The target was a stress-response A/B barrel domain-containing protein from Micrococcales, modelled with this sequence: MTLRHVVSWKLNGETREERDEQAARAIAAIEPLRESVPTVRALDVRRNELFDGDNFDVTLIADFDDAEGLAVYAGHSEHLPVVALMKQITAARAASDFTV

The starting binder was a 120-residue nanobody: EVQLVESGGGLVQPGGSLTLSCAASGFTFSIFQMAWYRQAPGKKRELVAGVLSSGITYYMDSVKGRFTISRDNAKNSVYLQMNSLRAEDTAVYYCAAFTLGGDYDYDFYWGQGTLVTVSS

Predicted structure:
């Protein structure tokens, strides 16, 4: 059983260039969690490539065995600085969690 | 105003037991995930154990089998029963509350901490 955690963020930069810089920071901060958080089974984080301005800017897809694994990720010491960064650079966030 | 108040810390001999309590107020306790963290001198604050709003519990490997977390939604409280204590369990223990939902406000609410010393 796999729980898929999907999160999309709309970044708060005023220009495309500013949002691109913010996206690079977000991706660099998030990617290491694949290895540093033991309950992450898969993690992919990508910059939106189409319909800039309409679509959200960055999307995370992460897999866990269950809600317990997701909770460990959310509360993990390595995840706390990522939460702080995303809070600073994000205008909106949407999330879905479902079994695959 | 969110408040988390820990109690139950103290000095205990190796192999001993303690129960930590955390009383919560200022938020809808039943929808929050609750967790205990600890911080030893010179180390980072580390997750110890947690309990989801659903009641599902989880533990870090270092404490699995020795510690038991529980919550009482009627009393807005979370507890950590610590058994078979070891010197490496010495730390300040913090109660924390957070949500897992689709809000980007992942700010953790933290208590003031309670000191546990395991002396041998």
């Amino acid at each position: 059983m796999t729980l898929r955690h999907v999160v999309s963020w709309k970044l708060n930069g005023e220009t495309r260039e500013e949002r691109d810089e913010q996206a690079a920071r977000a991706i660099a901060a998030i990617e290491p969690l694949r290895e540093s958080v033991p309950t992450v089974r898969a993690l992919d984080v990508r910059r939106n490539e189409l319909f800039d301005g309409d679509n959200f800017d960055v999307t995370l897809i992460a897999d866990f065995d269950d809600a317990e694994g997701l909770a460990v990720y959310a509360g993990h010491s390595e995840h706390l600085p990522v939460v702080a960064l995303m809070k600073q650079i994000t205008a909106a966030r949407a999330a879905s969690d479902f079994t695959v | 105003e969110v408040q988390l108040v820990e109690s139950g810390g103290g000095l205990v001999q190796p192999g001993g037991s303690l129960t930590l309590s955390c009383a919560a107020s200022g938020f809808t306790f039943s929808i929050f995930q609750m967790a205990w963290y600890r911080q030893a001198p010179g180390k980072k604050r580390e997750l110890v154990a947690g309990v989801l709003s659903s009641g599902i519990t989880y533990y870090m490997d270092s404490v699995k089998g020795r510690f038991t977390i529980s919550r009482d939604n009627a009393k807005n409280s979370v507890y950590l029963q610590m058994n078979s204590l070891r010197a490496e369990d010495t730390a300040v223990y913090y109660c924390a509350a957070f949500t897992l939902g689709g809000d980007y406000d992942y700010d953790f609410y933290w208590g003031q901490g309670t000191l546990v010393t395991v002396s041998s």

The site comprised a largely helical stretch of the target from A67 to K87, together with R93 on a strand. Residues were numbered sequentially along each chain, without an antibody scheme. At the outset, binder L52 and Y58 in CDR2 lay against target A67, E68, A71 and V72, the framework met target V72, G75, S77, E78 and L80, and CDR3 reached target A71, L80 and R93. All structures and binding effects described here were computed, not measured. Each mutant was built on and compared with the template, the best design at that point.

With L52W and F98V, the binder was predicted to be far poorer than the template. Binder L52 had rested on target A67, while F98 in CDR3 had grazed target A71, A74 and G75. The mutant could not be placed reliably, so crowding by tryptophan and loss of the phenyl ring both remained possible causes.

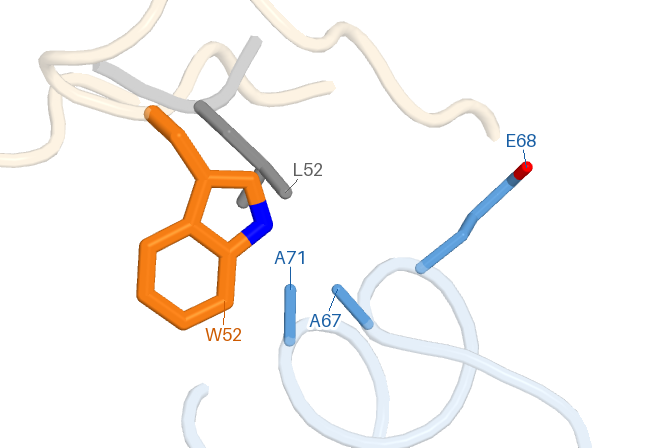
L52W is shown by target A67, E68 and A71, with the old side chain gray, the new one orange and target residues blue. Throughout, dashed lines are the polar contacts of just the one model drawn; the text goes by what most predictions agree on, which may be fewer bonds.

Once Y106F was introduced in CDR3, predicted binding became neither tighter nor weaker. The ring exchanged its contact with target R93 for target A74 and H79, suggesting that the hydroxyl was dispensable in this setting. The template kept tyrosine.

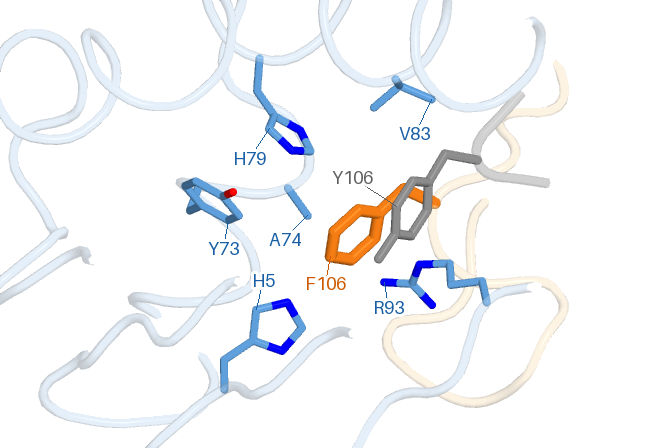
Y106F is shown among target H5, Y73, A74, H79, V83 and R93.

Once I56S was made in CDR2, the binder was expected to grip more tightly, and it became the template. Isoleucine had made no lasting contact, whereas serine lay against target E68. A small hydroxyl side chain probably suited the carboxylate better than a branched hydrocarbon did. Binder L52 also gained contact with target E68, and binder Y106 with target M86.

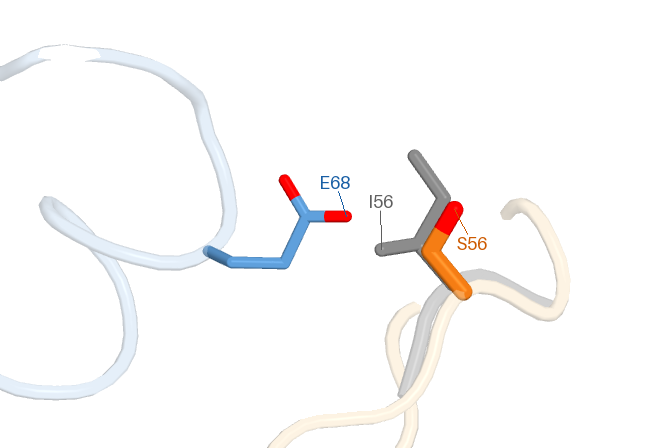
I56S is shown beside target E68.

Together, L52F, L100W and F108D gave a far poorer predicted binder. The two leucines had covered target A67, E68, L70 and A71, and binder F108 had covered target G75 and L80. No dependable complex emerged. Larger rings may have crowded the helix, and aspartate may have been ill suited to a nonpolar patch, but these effects were not separated.

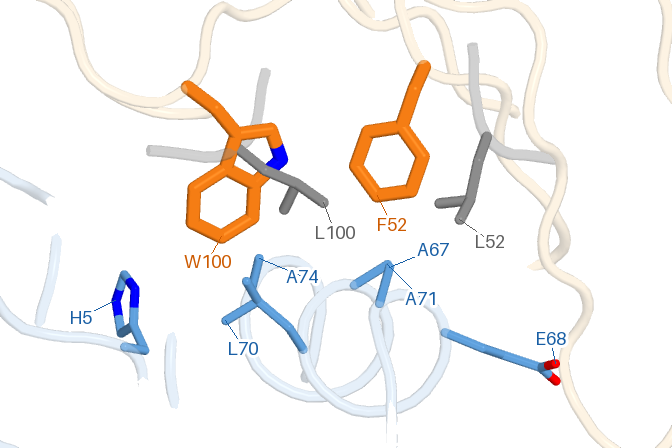
L100W and L52F are shown with target A67, E68, L70, A71 and A74.

Introducing D103R in CDR3 left predicted affinity about the same, and the template stood. Aspartate had lacked a steady partner, and arginine only brushed target R93, which may explain why charge reversal was tolerated. Nearby, binder D105 gained target K87, while binder Y106 moved from target M86, K87 and R93 to A74 and H79.

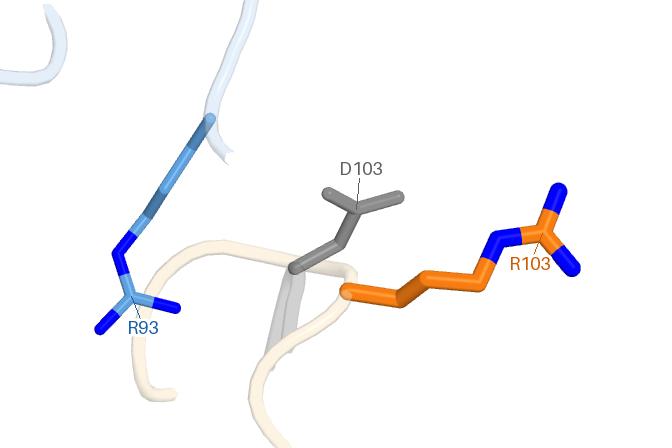
D103R is shown beside target R93.

Once Y58H and Y106V were made, the modelled grip was far looser. Binder Y58 had spanned target E68, A71 and V72. Binder Y106 had lain against target V83, M86, K87 and R93, with hydrogen bonds to target W9 and K87. The mutant's position was uncertain, but either smaller side chain could have sacrificed packing.

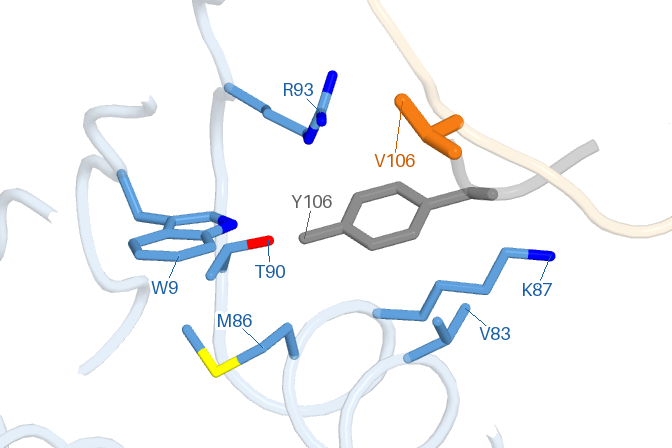
Y106V is shown among target W9, V83, M86, K87 and R93.

The mutant carrying Y58N, L100N and G101N was predicted to be a far poorer binder. It lost the ring at position 58, a leucine that had met target L70 and A71, and a glycine at the edge of target R93. No reliable arrangement was found. Polar amides plausibly matched the nonpolar helix face badly, although losing glycine could also have strained CDR3.

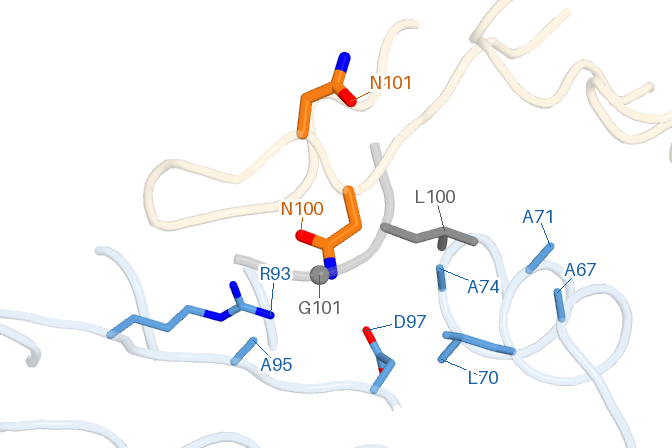
L100N and G101N are shown with target L70, A71, A74 and R93.

Once Y58F and Y104S were introduced, predicted binding became tighter, and both were carried forward. Binder F58 kept target A71 and V72 but released E68. In CDR3, S104 formed a backbone hydrogen bond to target R93, where tyrosine had made no stable contact. Binder Y106 left target M86, K87 and R93 for A74 and a hydrogen bond to H5, while binder D105 gained target K87. Neither substitution could be credited alone.

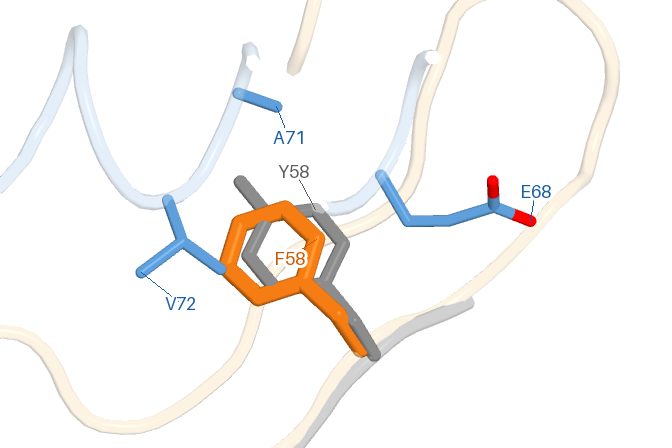
Y58F is shown with target E68, A71 and V72.

With S56T, F58Y and S104Y made, the binder was expected to hold the target far more loosely. Binder S56 had been hydrogen-bonded to target E68, which threonine scarcely reached, although Y58 regained contact with it. The bonds from binder S104 to target R93 and from binder Y106 to target H5 also disappeared. Two of the substitutions undid the preceding gain, and the branching of threonine may have added a further cost.

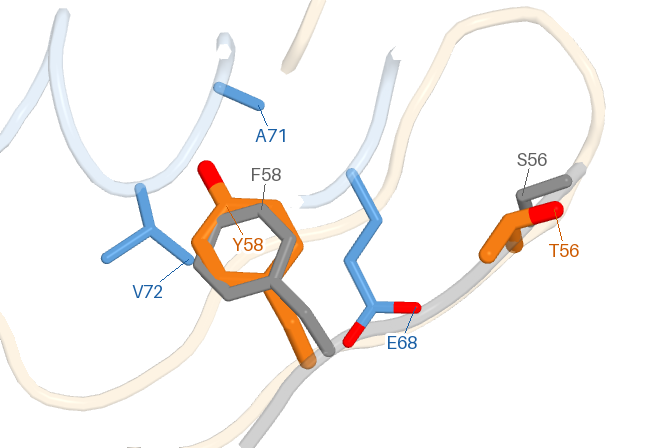
F58Y and S56T are shown with target E68, A71 and V72.

F58Y, D103Y and D105E gave a binder predicted to be on par with the template, which was retained. Binder Y58 added target E68, and position 103 remained marginal. Glutamate at 105 preserved aspartate's salt bridge to target R93 and hydrogen bond to target W9, while extending to V83 and M86. These gains may have been offset by the loss of backbone hydrogen bonds from binder R45 and G102 to target S77 and R93, respectively.

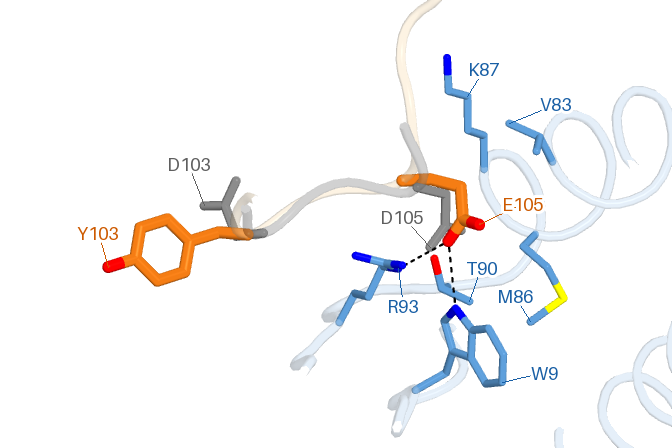
D105E and D103Y are shown with target W9, V83, M86, K87 and R93.

Once F32Y and Q33T in CDR1 were introduced with D103R, the nanobody became a tighter predicted binder and the new template. None of these positions held a steady target contact before or after, so the effect was presumably indirect. Binder F98 gained target G75, and binder Y106 gained packing and a hydrogen bond with target R93, while the bonds from binder S104 to target R93 and binder Y106 to target H5 were lost. The earlier neutrality of D103R hinted at a role for CDR1, although the background had since changed.

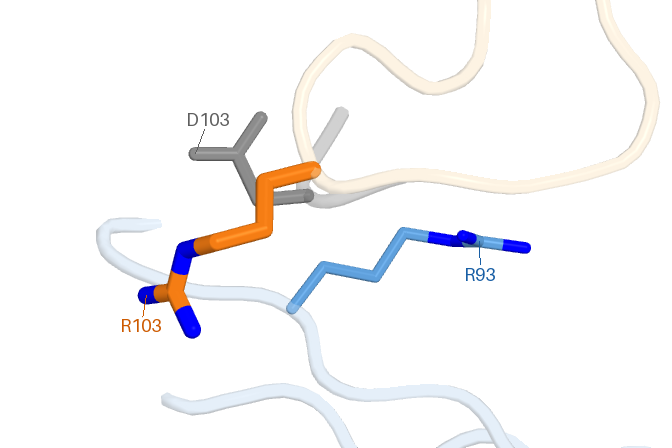
D103R is shown with target R93.

Making F58M, D105E and Y106W loosened the predicted grip. Methionine still met target A71 and V72, and glutamate kept the salt bridge to target R93 while broadening its contacts. Tryptophan, however, gave up target V83 and R93 for H5, Y73 and A74. Because D105E had appeared in a neutral mutant, the displaced ring at 106 or the missing ring at 58 seemed the likelier cause.

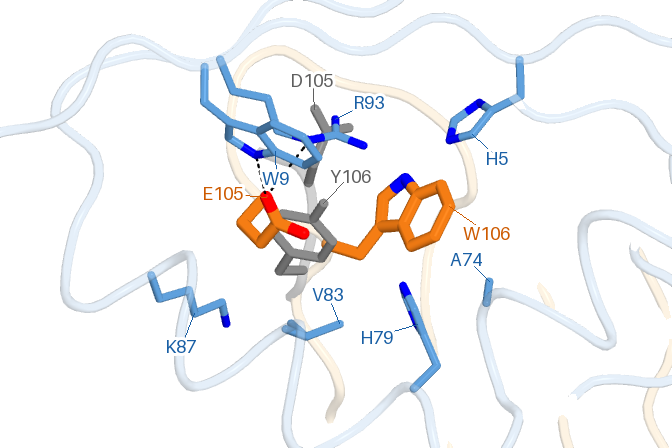
Y106W and D105E are shown with target H5, W9, A74, H79, V83, K87 and R93.

With F98L, D105E and Y106H, the binder was predicted to be poorer than the template. Leucine kept target A74 but lost G75. Histidine kept target V83 and gained A74, but lost H79 and R93. Glutamate again preserved the salt bridge and reached further, which apparently did not compensate for the two smaller side chains.

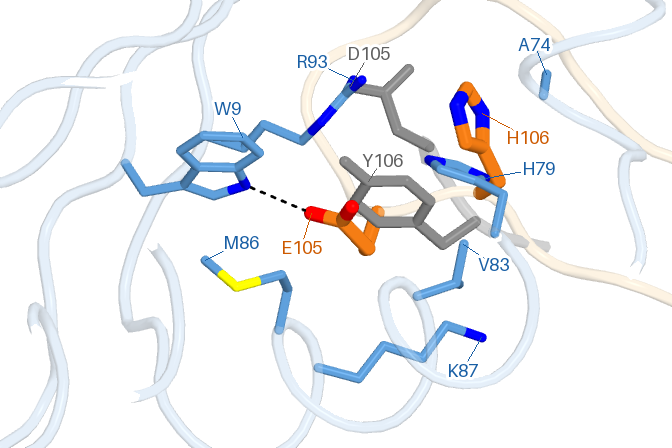
Y106H and D105E are shown with target W9, A74, H79, V83, K87 and R93.

Once F58E was introduced, predicted binding became far weaker. Phenylalanine had covered target A71 and V72, and no trustworthy complex was obtained with glutamate. This single substitution suggested that the nonpolar patch tolerated a carboxylate poorly, perhaps all the more because target E68 lay alongside.

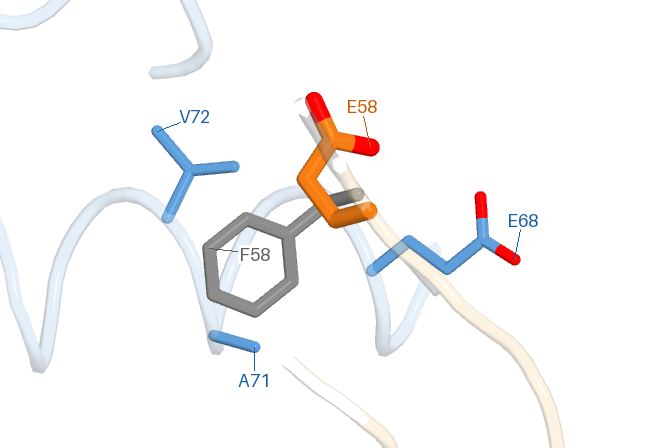
F58E is shown with target E68, A71 and V72.

Once S56I and D105R were made, the binder was expected to grip more loosely. Isoleucine lost serine's hydrogen bond to target E68, a residue that also exchanged its contact with binder L52 for binder F58. Arginine removed the salt bridge to target R93 and placed a like charge nearby. Both losses plausibly contributed, the first agreeing with the earlier benefit of I56S.

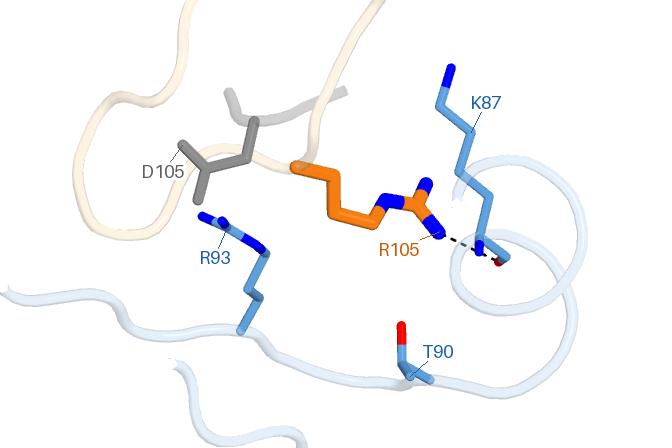
D105R is shown with target K87, T90 and R93.

F98Q alone gave a far poorer predicted binder. Phenylalanine had lain against target A74 and G75, which glutamine only skimmed, and new contacts between binder Y106 and target W9 did not make up the difference. Such small target residues probably offered a flat surface suited to a phenyl ring, consistent with the losses in the mutants containing F98V and F98L.

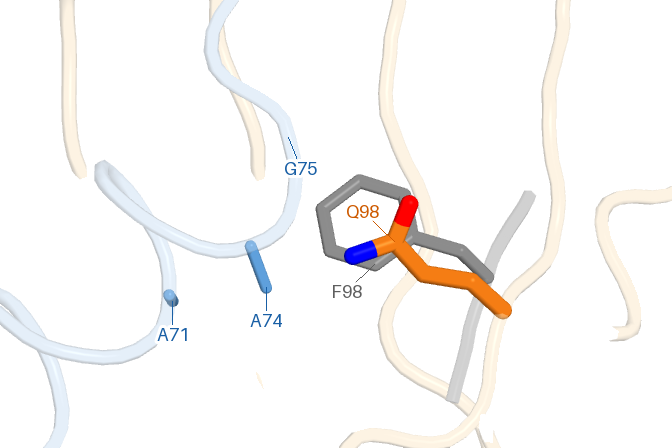
F98Q is shown with target A71, A74 and G75.

The best design overall carried F32Y, Q33T, I56S, Y58F, D103R and Y104S, and was predicted to bind far better than the starting nanobody, through a confidently modelled interface. Its sequence was: EVQLVESGGGLVQPGGSLTLSCAASGFTFSIYTMAWYRQAPGKKRELVAGVLSSGSTFYMDSVKGRFTISRDNAKNSVYLQMNSLRAEDTAVYYCAAFTLGGRSDYDFYWGQGTLVTVSS

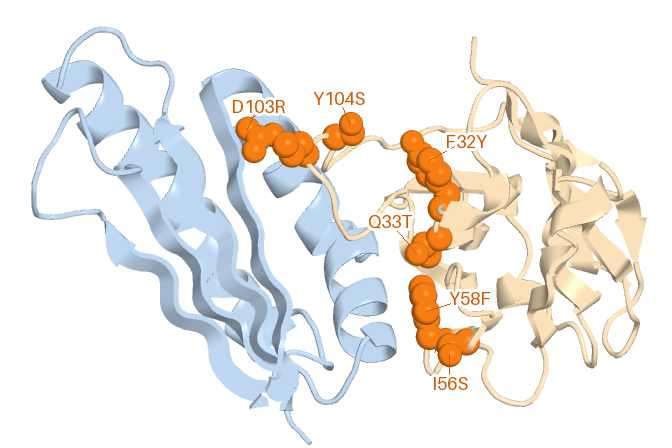
The final complex is shown with the target pale blue, the binder pale orange and the side chains that differ from the start as orange spheres.

Taken together, the predictions favored a binder that covered the target's helical face with nonpolar side chains and paired its flanking charges. They favored phenylalanine at binder 98 over target A74 and G75, and phenylalanine, or possibly tyrosine, at binder 58 over target A71 and V72. At the flanks, they favored serine at binder 56 for target E68, an acidic residue at binder 105 for target R93, and tyrosine at binder 106, where phenylalanine was tolerated in the starting background. Binder L52, L100 and F108 appeared worth keeping, although they were altered only in combinations, and the framework contacts of Y37, K44, R45, L47, M60 and W110 went untested. Position 103 accepted varied side chains, and the gains involving Y32, T33 and S104 were never isolated. The predictions disfavored acidic or amide side chains in place of the rings at 58 and 98 and, less certainly, branched residues at 56, extra bulk at 52 and 100, arginine at 105, aspartate at 108, and valine, histidine or tryptophan at 106.